# Shaping a minibinder for a VOC domain-containing protein

The target is a VOC domain-containing protein from Pseudomonadota.

Target sequence: MRVFGMQHIGFTVPHLEEAVRFFEAAFGAVTCLETGRIEADDAFMQRRLGVPAGCRIENIKVLRIGNGTNLELFQYSGEEDGEEPLKRNSQSGGFHLAFEVDDCHSAADRLRQAGVDVLEGPTFVDAGAMQGLTWLYLRAPWGQFLELVSMNGALGYERAGGPKQWSPVTGE

Starting binder, our first reference: GLEELYERAKNSDDPELREYARVFAKQYERFRRRRDESGSKKDERYFNLFIWQFEDQVRDWLRRRRQ

Folding the sequences together gives this model.
């Protein structure tokens, strides 16, 4: 088996057009494809997608943001447990999406001015493996945790040599 | 400003930057209409954020090409 890399990150949002509008405004997202409603029966949905009977995919949009992997956003219907709270970062199943920006401080200022729920920070890491990283958390309008990171150069772990994190800035 | 950066992006010799400007123009009409029709501060703030994002991206893109 040859794995070329992560092709996309897929997740469900409560209101697809509003989520896309947020990513367009905040991160310069561009929609590269859209599917519309997926024709399927309950057996297909349950067996191939692992969702309850009565659930249907109403639309999918795939977004590009800079030089990152694809974001695949789903709009579902028919979910009985609909508006369950999203997981906290500390819970199993909790997750966040991180975007590299040129400057977390200026990005935070603009997002706050736009009324986005931005947590306290940015925070600079002054020692250890991640020394040189500036990071900041925020919530998308539907509660999904997102992160901004910025770097002015190499991080602390890079001093030892060896594999580096992939960078959307360099594409390597 | 916005108008100058848009014209430079639209007329760039970089086909990717031209495409970015084309998509922006389409998105711009949706954001502007939403702001004007709703009149809400939230939609005004999102419109402003959208504009700033485009301006920053175009400035950065043009800067990198000169290097």
């Amino acid at each position: 088996m040859r794995v070329f890399g992560m092709q996309h990150i897929g997740f469900t949002v409560p209101h697809l057009e509003e989520a896309v509008r947020f990513f367009e405004a905040a991160f310069g997202a561009v929609t590269c494809l859209e599917t519309g409603r997926i024709e399927a029966d309950d057996a297909f949905m349950q067996r191939r997608l692992g969702v309850p009977a009565g659930c249907r995919i109403e639309n999918i949009k795939v977004l590009r943001i800079g030089n990152g992997t694809n974001l695949e956003l789903f709009q579902y219907s028919g979910e009985e447990d609909g508006e369950e709270p999203l997981k906290r970062n500390s819970q199993s199943g909790g997750f966040h999406l991180a975007f590299e920006v040129d400057d977390c401080h200026s990005a935070a200022d603009r997002l706050r001015q736009a009324g986005v729920d931005v947590l306290e920070g940015p925070t600079f890491v002054d020692a250890g493996a991640m020394q040189g990283l500036t990071w900041l958390y925020l919530r998308a309008p539907w509660g999904q945790f997102l992160e901004l990171v910025s770097m002015n150069g190499a991080l602390g772990y890079e001093r030892a040599g060896g594999p580096k994190q992939w960078s959307p800035v360099t594409g390597e | 400003g916005l108008e100058e950066l848009y014209e430079r992006a639209k007329n760039s010799d970089d086909p990717e930057l031209r495409e970015y400007a084309r998509v922006f123009a389409k998105q711009y009409e949706r954001f502007r209409r939403r702001r004007d029709e709703s009149g809400s501060k939230k939609d005004e703030r999102y419109f402003n954020l959208f504009i700033w994002q485009f301006e920053d991206q175009v400035r950065d893109w043009l800067r990198r090409r000169r290097q």

Every structure and every effect on binding here is computed, and none is measured.

## Along the binder's second helix

Will the target be bound less tightly after R30D? No, the prediction is about equally tight. Binder R30 forms a salt bridge with target E24, while the shorter aspartate finds no lasting partner, so that bridge seems dispensable. The reference stays.

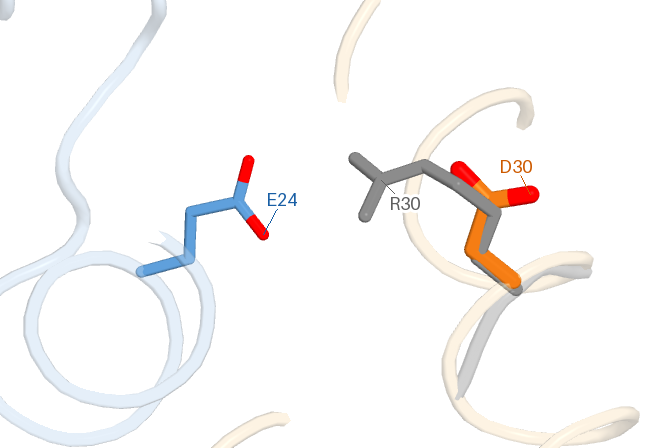
R30D beside target E24, with the old side chain gray, the new one orange and the target blue. Here and below, any dashes link polar atoms that lie close in one sampled model; a bond that most other predictions lack is treated as absent in the text.

Should we prioritize Q27R? No, predicted binding falls. Binder Q27 hydrogen-bonds to target E24 and the backbone of A29. Arginine keeps the backbone bond, forms a salt bridge with E24 and reaches target V30. These contacts look favorable and leave the loss unexplained.

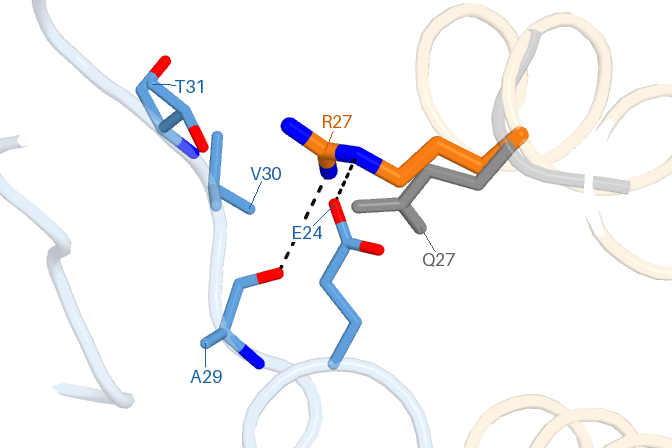
Q27R with target E24, A29, V30 and T31.

Would the V23K mutant bind less well than the reference? Yes, it is expected to. Both side chains rest against target V30, but a flexible, charged lysine probably suits that hydrophobic spot less well. A new salt bridge from binder K42 to target E18 does not compensate.

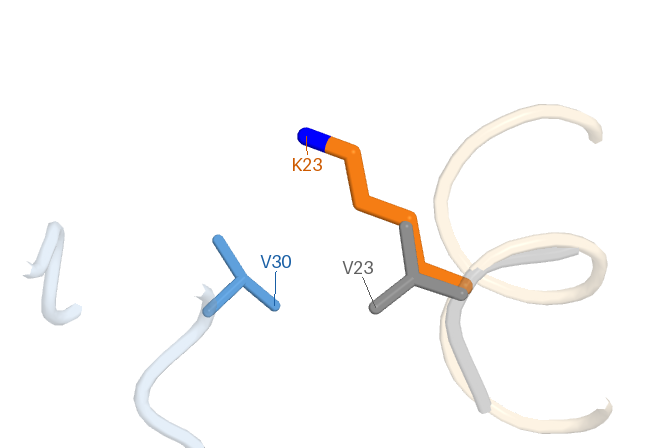
V23K beside target V30.

## Across the second and third helices

Would Q27M/D43N/W52L/D56N be a gain or a loss? A large predicted loss, with no reliable bound arrangement. Methionine cannot make binder Q27's hydrogen bonds, the asparagines lack the charges that paired with target R21 and R110, and leucine offers R110 less surface than tryptophan. Any of these could matter.

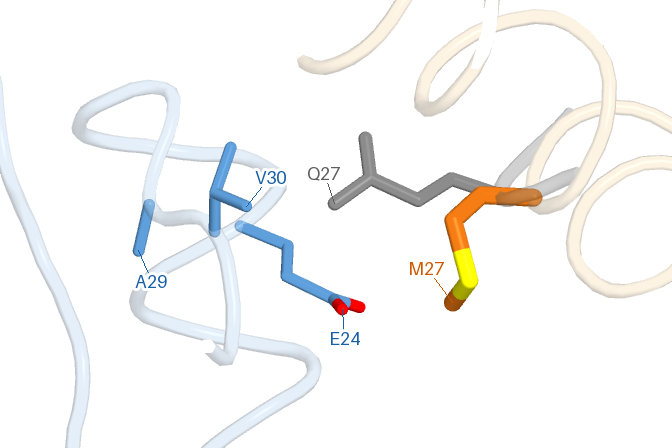
Q27M near target E24, A29 and V30, with the mutant overlaid on the reference pose.

Can we agree that V23L/Q27M/R45V/Q53V beats the reference? No, it is predicted to bind far worse, and its placement is uncertain. The original residues touch target V30, E24, A114 and F27, respectively. Making this face more hydrophobic is apparently not enough, though no single change can be blamed.

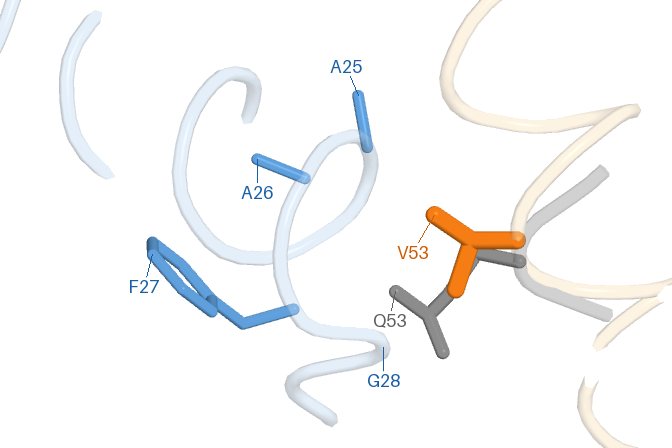
Q53V with target A25, A26, F27 and G28.

## Binder position 31, beside target R21 and E24

Is F31Y affinity-enhancing, affinity-reducing or neutral? Strongly affinity-reducing, by prediction. Binder F31 lies against target R21, E24 and A25, whereas the mutant cannot be placed with confidence. Tyrosine adds only a hydroxyl, so there may be no room at the ring's tip.

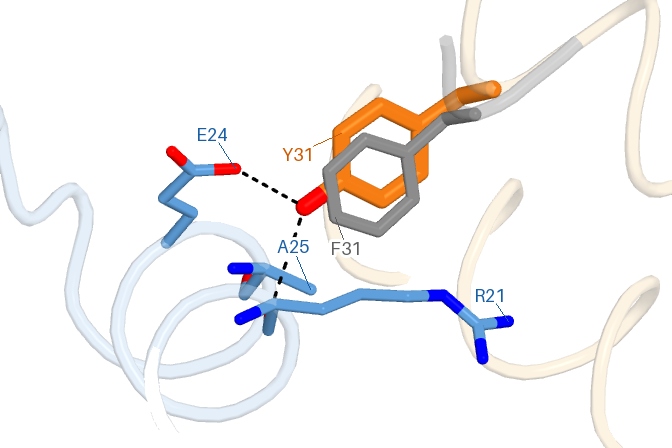
F31Y among target R21, E24 and A25.

Will the target be held less tightly after F31H? No, it is modelled as held more tightly, and this mutant becomes the reference. Histidine stays against target R21, gives up A25 and hydrogen-bonds to E24. A smaller, polar ring plausibly suits these charged neighbors. Elsewhere, binder Y46 reaches target P141, and binder D43 loses its bridge to R21.

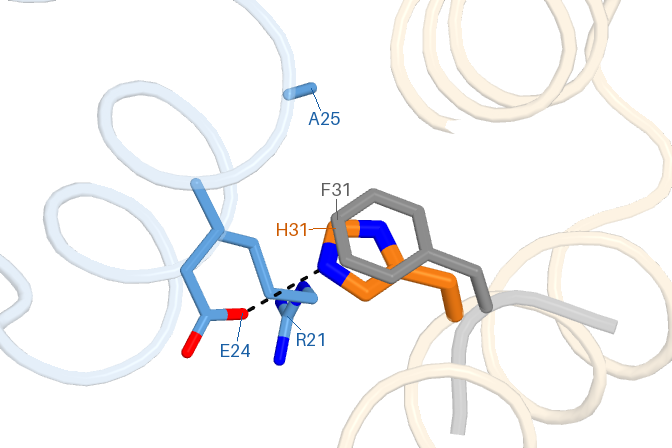
F31H among target R21, E24 and A25.

## The third helix, around target A25

Is H31R/R34A/L49S/Q53S worth making first? No, computed binding drops sharply, leaving no dependable pose. The changes replace the histidine, remove binder R34's bridge to target E18, and shorten two side chains that cover target A25 through G28. Losing leucine's hydrophobic bulk may hurt, but this mutant cannot isolate that.

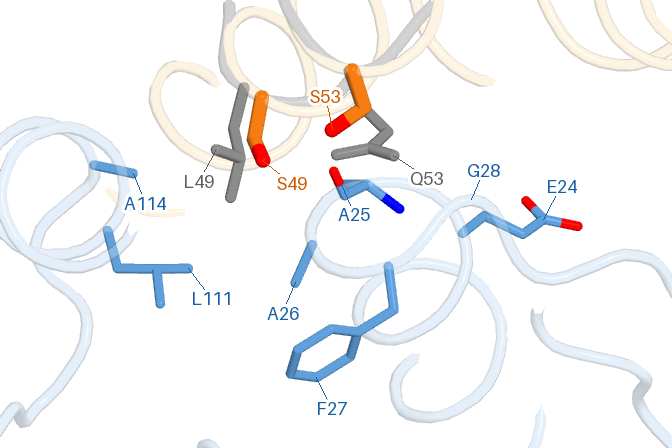
L49S/Q53S overlaid on the reference pose, near target A25, F27, L111 and A114.

Would L49F bind less well than the reference? Yes, far less well in the prediction. Binder L49 nestles among target A25, A26, R110, L111 and A114, while the mutant has no trustworthy placement. Phenylalanine is also hydrophobic, so its size and flat shape are the likely trouble.

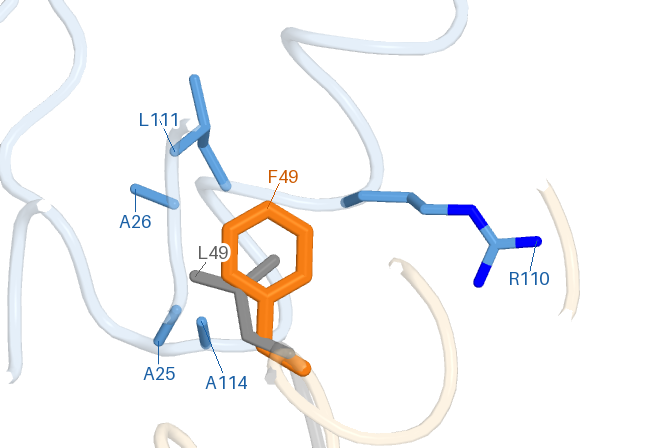
L49F among target A25, A26, R110, L111 and A114.

Is Q53T a gain or a loss? A predicted gain, and it joins F31H in the reference. Glutamine leans on target F27 and G28; threonine instead hydrogen-bonds to the backbone of target A25. A short side chain may make such a bond with little loss of freedom. Binder D43 also regains its bridge to target R21.

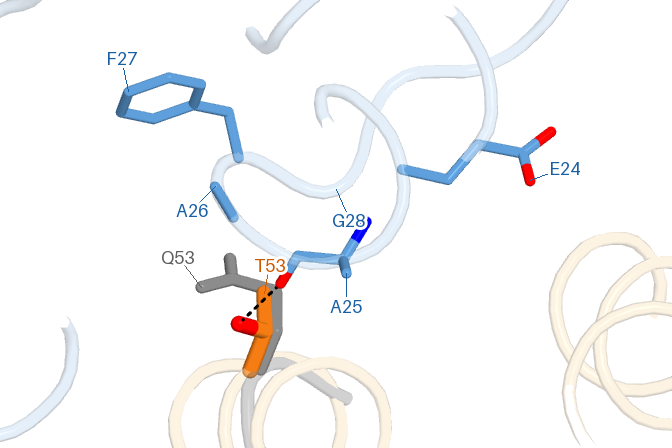
Q53T beside target residues E24 through G28.

## Both helices, around target E24 and A25

Would you agree that Q27Y/R30K/F50Y/T53Y is a better binder than the reference? The prediction disagrees: it is far worse. Binder K30 keeps the bridge to target E24, and Y50 still touches target A25. However, backbone hydrogen bonds shift from target A29 to T31 at binder position 27, and from A25 to F27 at position 53. Binder V23 also leaves target V30. The bulky tyrosines may push the helices out of place.

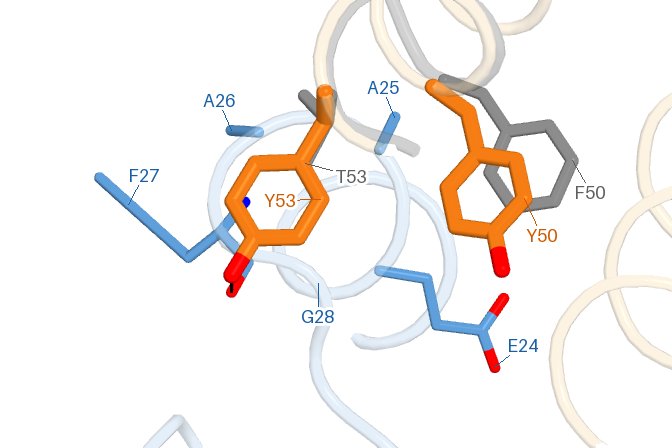
T53Y/F50Y beside target residues E24 through G28.

Does F50L enhance affinity, reduce it or leave it alone? It is computed to be neutral, so the reference stays. Leucine keeps phenylalanine's contact with target A25 and adds E24. That may be offset elsewhere: binder R34 and D43 lose their salt bridges, and binder L49 loses touch with target R110.

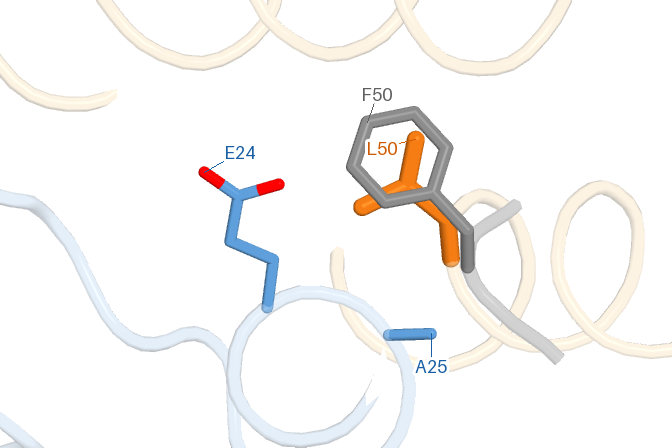
F50L beside target E24 and A25.

Will Q27E loosen the hold on the target? Yes, weaker binding is predicted. Glutamate still lies against target E24 but now brings like charges together. It also lacks glutamine's hydrogen-bond donor, and the bond to the backbone of target A29 disappears. Both effects probably contribute.

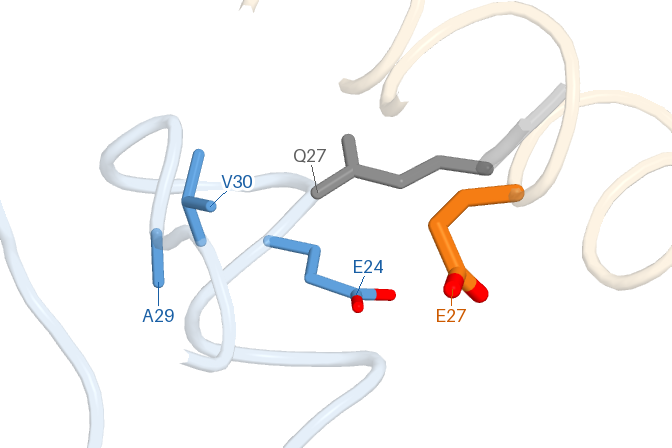
Q27E with target E24, A29 and V30.

Should R30D/Y46M/F50L/R65L get priority? Yes, predicted binding rises, and all these changes enter the reference. Binder position 30 trades its bridge to target E24 for one to R21, despite E24's nearby negative charge. At binder position 46, methionine keeps target F22 and exchanges R21 and P141 for A25, perhaps fitting that hydrophobic patch more closely. Binder L50 touches target E24 and A25, while position 65 has no lasting contact before or after. R30D and F50L were each neutral alone on their references, so the benefit may come from the other changes or the combination.

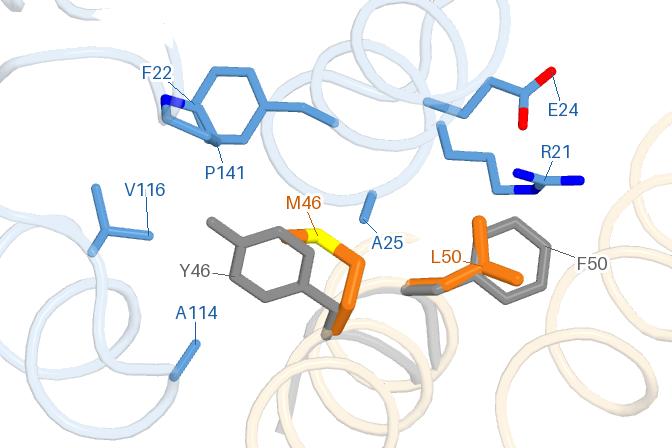
Y46M/F50L with nearby target residues, including R21, F22, E24, A25 and P141.

Would R45Y/L49P/L50Y/D56S bind less well than this reference? Yes, it is expected to be much weaker, and no convincing pose emerges. Proline probably distorts the helix where binder L49 sat, and serine cannot keep binder D56's salt bridge to target R110. The tyrosines replace residues touching target A114, E24 and A25, so the cause remains ambiguous.

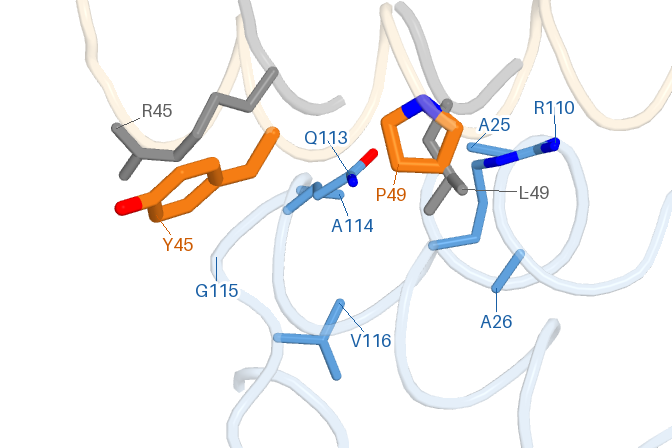
L49P/R45Y overlaid on the reference pose, near target A25, A26, R110 and A114.

Would M46Q be a gain or a loss? Neither, by prediction, and methionine stays. Glutamine keeps target A25 but loses F22, while binder R34 leaves target R21, shedding both packing and a like-charge contact. Position 46 apparently tolerates a polar side chain of similar size.

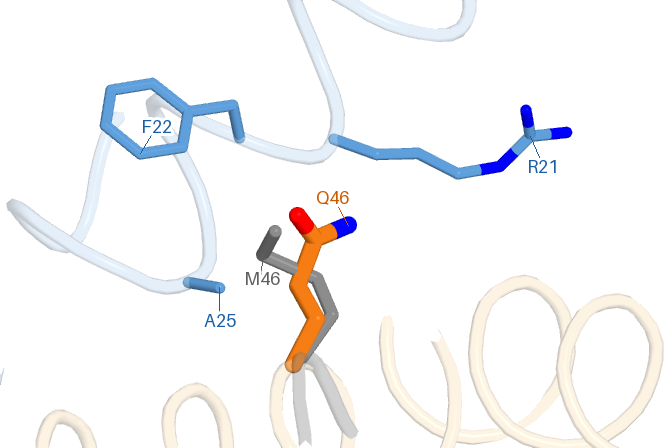
M46Q with target R21, F22 and A25.

## The whole interface

The best design carries R30D/F31H/Y46M/F50L/Q53T/R65L. It is predicted to bind far better than the start, with a confidently modelled interface.

Its sequence: GLEELYERAKNSDDPELREYARVFAKQYEDHRRRRDESGSKKDERMFNLLIWTFEDQVRDWLRRLRQ

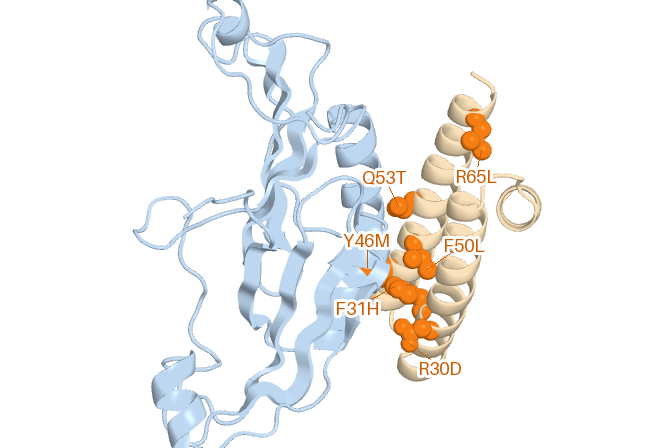
The final complex, with the target pale blue, the binder pale orange and side chains that differ from the start as orange spheres.

So what does this target want? The predictions favor modestly sized side chains around target A25, supported by well-placed hydrogen bonds. On the binder's third helix, that means leucine at 49, between target A25 and L111, and threonine at 53, bonding to the target backbone. Position 46 accepts methionine or glutamine, and 50 accepts leucine or phenylalanine. Binder W52 and D56 engage target R110, though neither is tested alone.

On the second helix, the predictions favor valine at 23 against target V30, glutamine at 27 for the backbone of target A29, and histidine at 31 for target E24. Position 30 tolerates either charge.

They disfavor lysine at binder position 23, either charge at 27, tyrosine at 31 and phenylalanine at 49. Extra bulk or another salt bridge is no dependable substitute for fit.